Side-chain substitutions in a minibinder against an Acinetobacter TIR domain protein

The target is a Toll/interleukin-1 receptor (TIR) domain-containing protein from Acinetobacter: MTEKTKIFISYSHKNENHFLALMAHLNAIAKYNNLEIFTDQIVDIGQDLDETIQNNLKNAHMVVCIVSTDYLNSDYCVRKELEIAVEKQVIDNTKIFPIIAEECIWKRTYFGNIKCAPKDGVPVSKYENIESTYLTIVDQLMNQIERNREVEAEKKKRA

The starting design is a minibinder of 65 residues: MRELTLEEQFELLYEEYKEYYRENGFDPNKPYTDDEDIELIRTFAKKRLSDDEYLMFLGYIVKQR

The site has two parts. One target helix presents L82, V86, V90 and I91 among the polar E83, E87 and Q89, and a neighboring stretch runs from R108 to I114. The binder's third helix lays Y54, L55, M56, L58 and V62 across this surface, while its second helix supplies I38 and pairs R42 and K46 with target E87 and E83. All structures and effects on binding described here are computed, and none has been tested by experiment. Each variant is made from the best design so far, called the reference, and compared with it.

With D34M, I38V and Y54F, the predicted hold of the binder on the target loosens greatly. In the reference, binder Y54 hydrogen bonds to target E87, I38 rests on target I91, and D34 grazes that same residue. Phenylalanine lacks the bonding hydroxyl and valine has a shorter reach. Either loss could matter, but the variant cannot be placed reliably on the target, so the cause stays open.

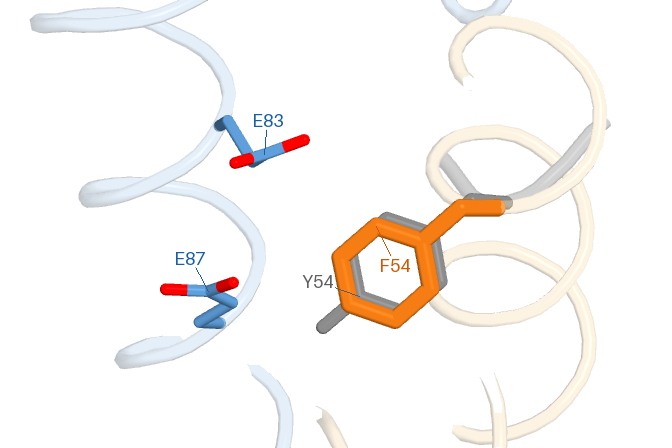
Binder Y54F beside target E83 and E87, with the old side chain in gray, the new one in orange and target residues in blue. These views use one predicted model apiece and draw its polar contacts as dashes; a bond that most other predictions lack is treated as absent in the text.

According to the structural model, L58E with K63R sharply decreases binding to the target. Binder L58 normally lies against target V86, E87 and V90, and K63 hydrogen bonds to the backbone of target N113. No dependable complex emerges, although a carboxylate placed between two valines and beside another glutamate is a plausible liability.

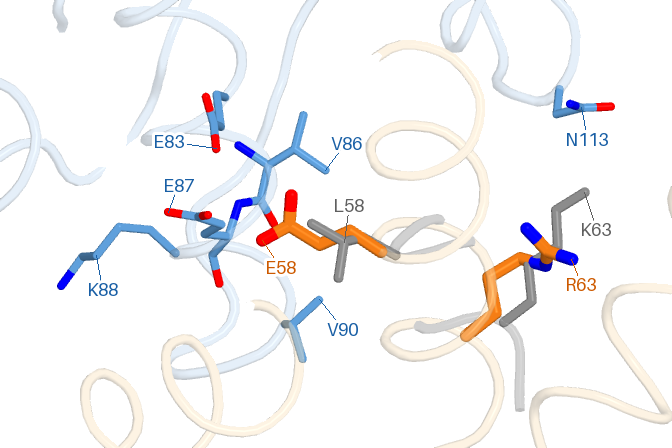
Binder L58E and K63R, superimposed on the reference pose, near target V86, E87, V90 and N113.

Probably, D34S and G59D leave the binder binding the target more tightly, as modeled. Loop position 34 still only brushes target I91. In the third helix, aspartate packs against target Y110, which glycine hardly reached, and binder D52 gains contact with target T109 and a hydrogen bond to the Y110 backbone. A better seat on this part of the site may explain the gain, though neither substitution is tested alone. This variant becomes the reference.

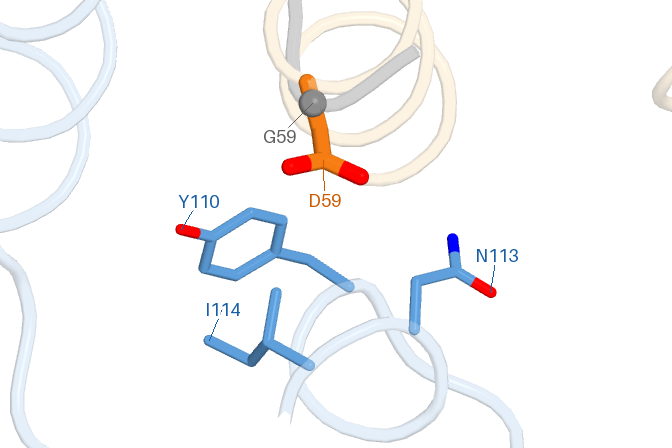
Binder G59D with target Y110, N113 and I114.

With Y32E, D52K and D59N, predicted binding weakens. Binder loop residue 32 gives up its packing on target V90 and I91. K52 bonds to the backbone of target R108 in place of Y110, and binder M56 leaves target T109 and Y110, although N59 stays against Y110. New contacts, from binder D35 to target K58 and binder D37 to target I91, apparently fail to compensate.

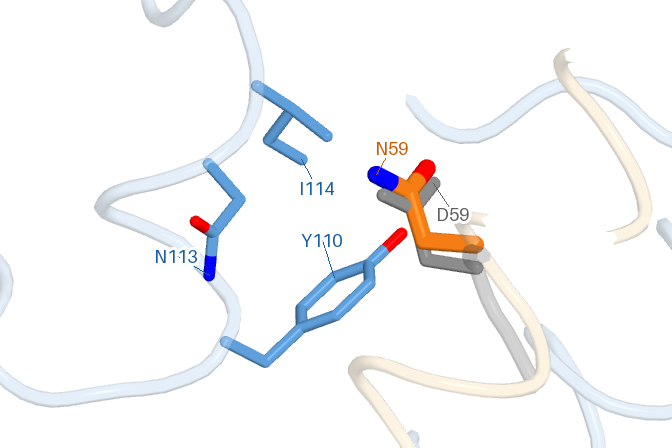
Binder D59N with target Y110, N113 and I114.

The variant carrying F26Y and I38M behaves in the model as a binder about equivalent to the reference, and is not retained. Loop position 26 has no lasting contact with the target as either residue. Methionine at 38 meets target E87 and I91 just as isoleucine does, which fits the lack of change.

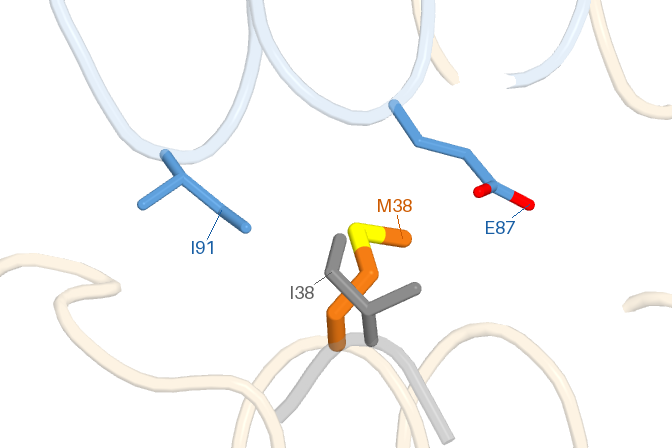
Binder I38M with target E87 and I91.

With D37L and D51P, the computed hold on the target is essentially unchanged. Leucine gives the second helix a new contact with target I91. Proline, early in the third helix, removes a salt bridge to target R79, while binder Y32 leaves target V90 and binder D52 loses its backbone partner at target Y110. Gains and losses may cancel, and the reference stands.

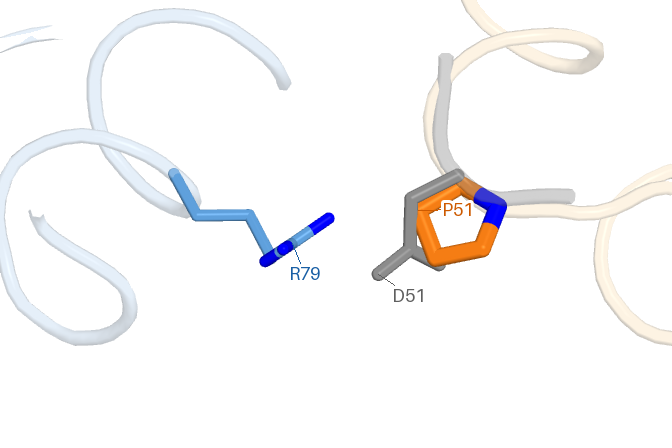
Binder D51P with target R79.

According to the structural model, combining I38V, D52L and L58K greatly decreases binding, and no trustworthy arrangement of the complex is found. Leucine cannot reproduce the side-chain hydrogen bond from binder D52 to the backbone of target Y110, and valine offers less surface to target I91. Lysine brings a charge toward target V86 and V90. Both charges at binder position 58 have now accompanied large losses, suggesting a need for a nonpolar residue.

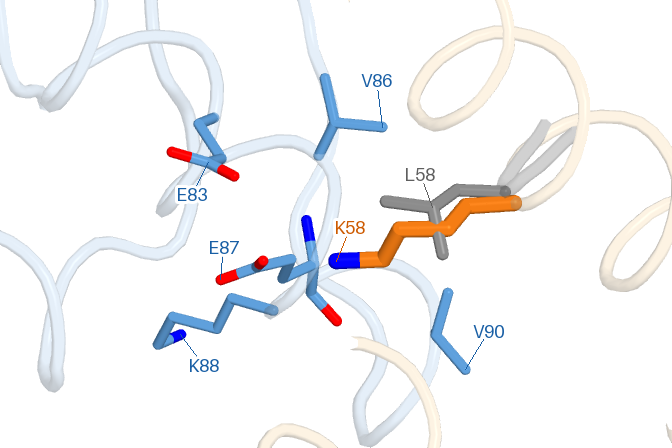
Binder L58K, superimposed on the reference pose, near target E83, V86, E87 and V90.

I41S and D59E are expected to leave the binder binding the target far less tightly. In the reference, I41 of the second helix only skims target V90, and D59 lies against target Y110. Serine might weaken the binder's own packing, or glutamate might be too long for its place, but the modeled complex is too uncertain to tell.

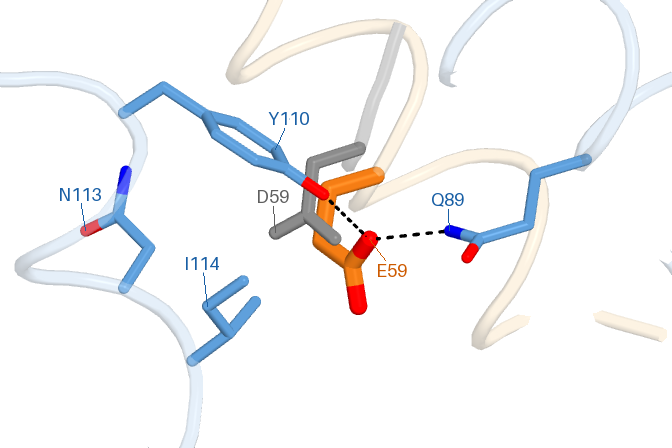
Binder D59E with target Q89, Y110, N113 and I114.

With I38M, D51P and R65Q, predicted binding improves greatly. M38 now reaches target V90 as well as E87 and I91. P51 forfeits the salt bridge to target R79, and the terminal Q65 keeps the hydrogen bond that arginine made to the V90 backbone. Since I38M and D51P each appeared earlier in a neutral variant, the gain may come from R65Q or from the combination, and the contacts do not settle which. All three pass into the new reference.

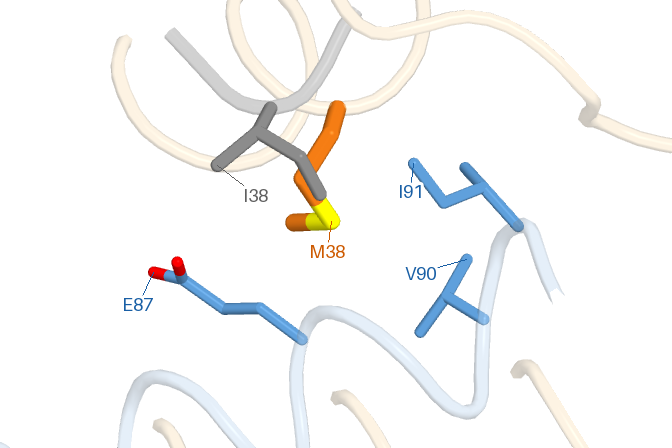
Binder I38M with target E87, V90 and I91.

The variant with Y32F, M38A and D59G is modeled as a severely compromised binder. F32 still covers target V90 and adds I91, but A38 retains only I91 of methionine's partners. G59 scarcely meets target Y110, and binder L55 and M56 lose that ring too. Thinner packing on both parts of the site seems to outweigh new contacts, which include a salt bridge from binder D52 to target R79.

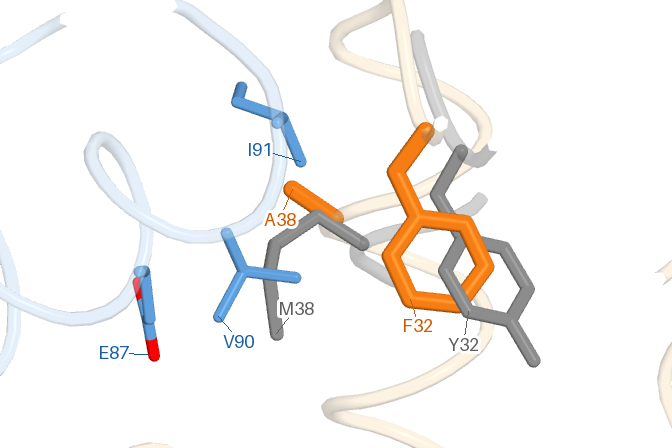
Binder M38A and Y32F with target E87, V90 and I91.

With D37E, R42V and D59H, the predicted hold loosens markedly. Valine at 42 touches target E87 but cannot replace arginine's salt bridge, and position 37 loses its faint contact with target I91. H59 reaches target I114 as well as Y110, yet binder K63 no longer bonds to target N113, and M38 slips off target V90. The lost charge pair is a reasonable suspect, though not the only one.

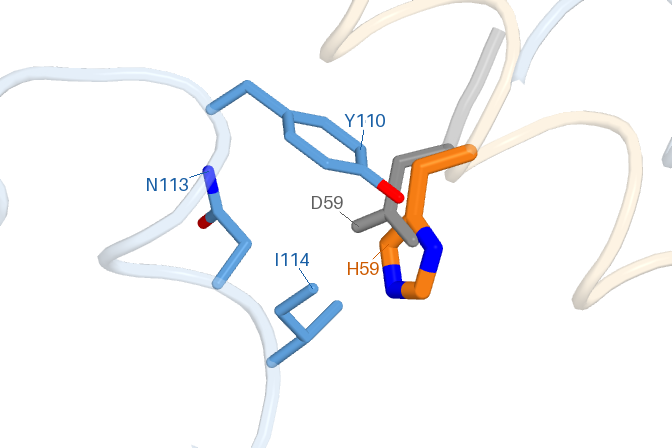
Binder D59H with target Y110, N113 and I114.

According to the structural model, Y32I with M38I strongly decreases binding. Position 32 still meets target V90, and position 38 still meets target E87, V90 and I91, so the contacts do not explain the result. Isoleucine branches close to the backbone and may fit the same neighbors less well.

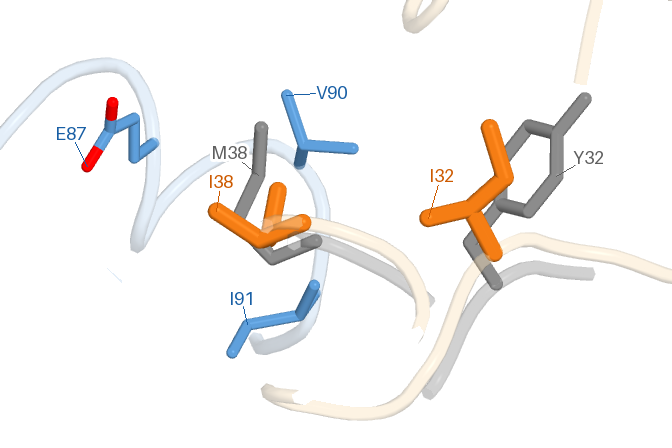
Binder M38I and Y32I with target E87, V90 and I91.

Probably, Y32A and M38Q leave the modeled binder attached much less tightly. Alanine loses the tyrosine's contact with target V90. Glutamine hydrogen bonds to target Q54 and E87 and stays against I91, but it also leaves V90. Although binder I61 now touches that valine, the result suggests that added polar bonds are a poor exchange for the original nonpolar cover.

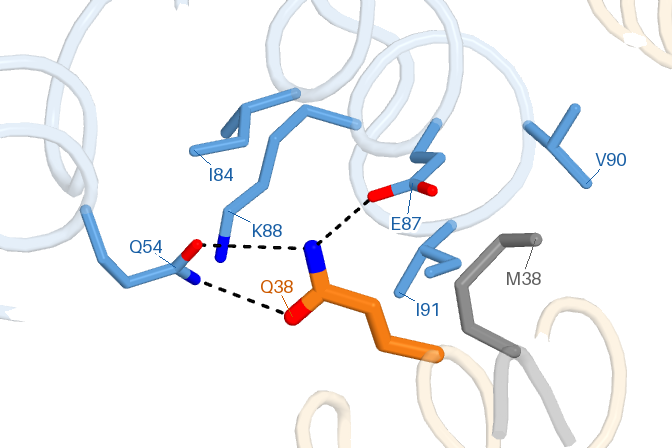
Binder M38Q amid target residues including Q54, E87, V90 and I91.

With T33S, D59G and Q65R, computed binding weakens substantially. Loop residue 33 remains at the fringe of target I91, and R65 preserves the bond to the backbone of target V90. Glycine again gives up the packing on target Y110, while binder Y32 and M38 both withdraw from V90. Two earlier substitutions are reversed together here, so the loss supports keeping D59 and Q65 without separating their roles.

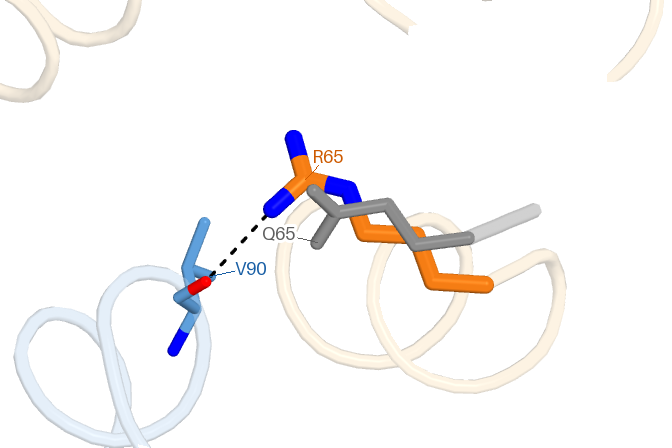
Binder Q65R with target V90.

The variant bearing S34W, K63E and Q65L behaves as a much poorer binder in the prediction, with no well-defined position on the target. In the reference, K63 and Q65 bond to the backbone of target N113 and V90, and neither new side chain can donate such a hydrogen bond. Tryptophan also adds considerable bulk to a loop position that had only grazed target I91. Any of these could contribute.

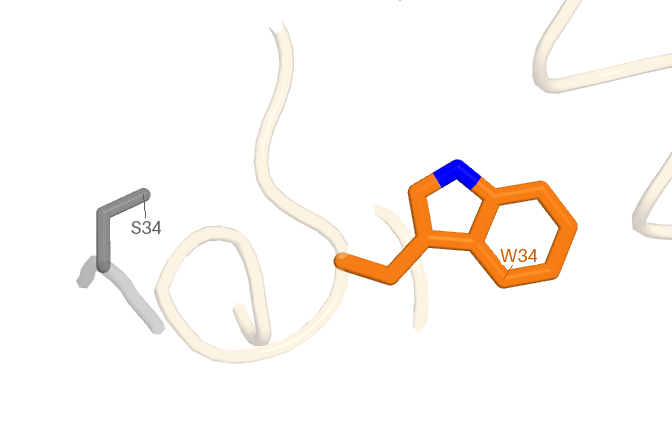
Binder S34W, with no target residue near enough to be drawn.

With L55V, K63Q and Q65V, the hold on the target is expected to loosen considerably. The shorter V55 keeps target E83, V86 and Y110 but falls short of L82. Q63 and V65 lose the hydrogen bonds to the target backbone at N113 and V90. A new salt bridge from binder D52 to target R79 appears insufficient to offset these losses.

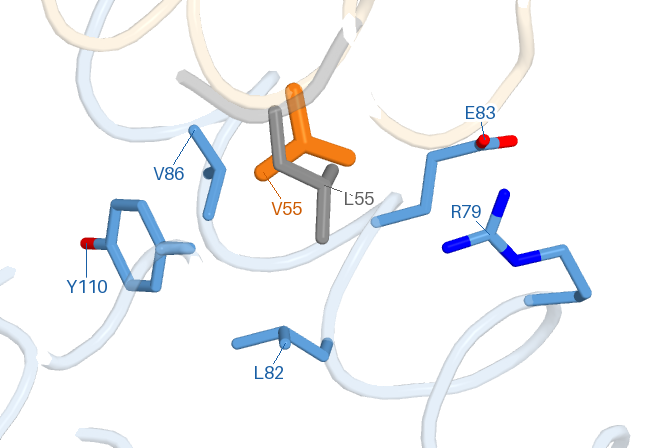
Binder L55V with target R79, L82, E83, V86 and Y110.

According to the structural model, S34I with L58I decreases binding by a wide margin. I34 gains packing on target I91, but I58 keeps only target V86, losing E87 and V90. Binder Y32 and Q65 also disengage from V90. Leucine and isoleucine are isomers, so shape may matter at 58 as well as nonpolar character, although an effect of I34 cannot be excluded.

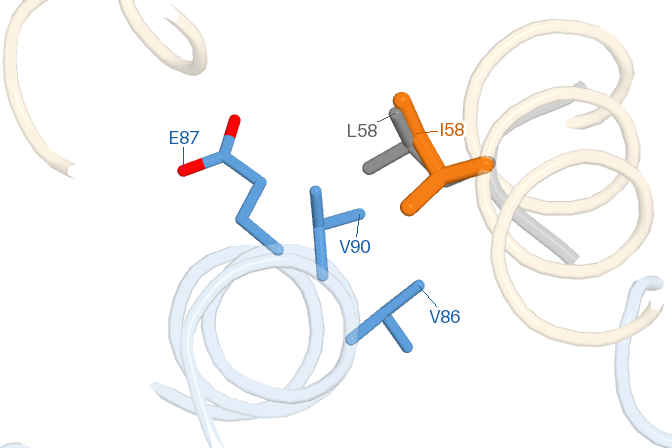
Binder L58I with target V86, E87 and V90.

The best design carries D34S, I38M, D51P, G59D and R65Q, has a confidently modeled interface, and is predicted to bind far better than the starting design: MRELTLEEQFELLYEEYKEYYRENGFDPNKPYTSDEDMELIRTFAKKRLSPDEYLMFLDYIVKQQ

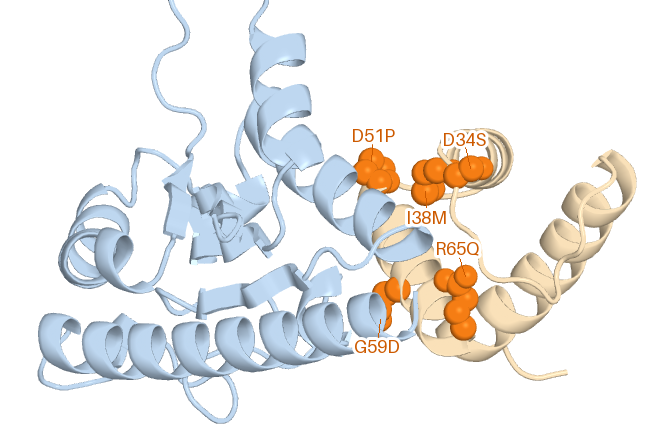
The final complex, with the target in pale blue, the binder in pale orange and the side chains that differ from the start as orange spheres.

Because substitutions always come in groups here, preferences at single positions are inferences. The predictions favor well-fitted nonpolar cover over target L82, V86, V90 and I91, supplied by leucines at binder positions 55 and 58, methionine at 38, tyrosine at 32 and valine at 62. Alongside it, they favor partners for target E83 and E87: the positive charges of binder K46 and R42 and the hydroxyl of Y54. Around target T109 and Y110, the preferred design uses binder D52, M56 and D59, with hydrogen bond donors K63 and Q65 reaching the target backbone at N113 and V90. A salt bridge from binder position 51 to target R79 appears dispensable.

The predictions disfavor variants that put a charge or an early branch at binder position 58, shorten 38 or 55, replace Y32, R42 or D59, or remove the donors at 63 and 65. New contacts at the rim seldom appear to repay lost packing on target V90 and Y110.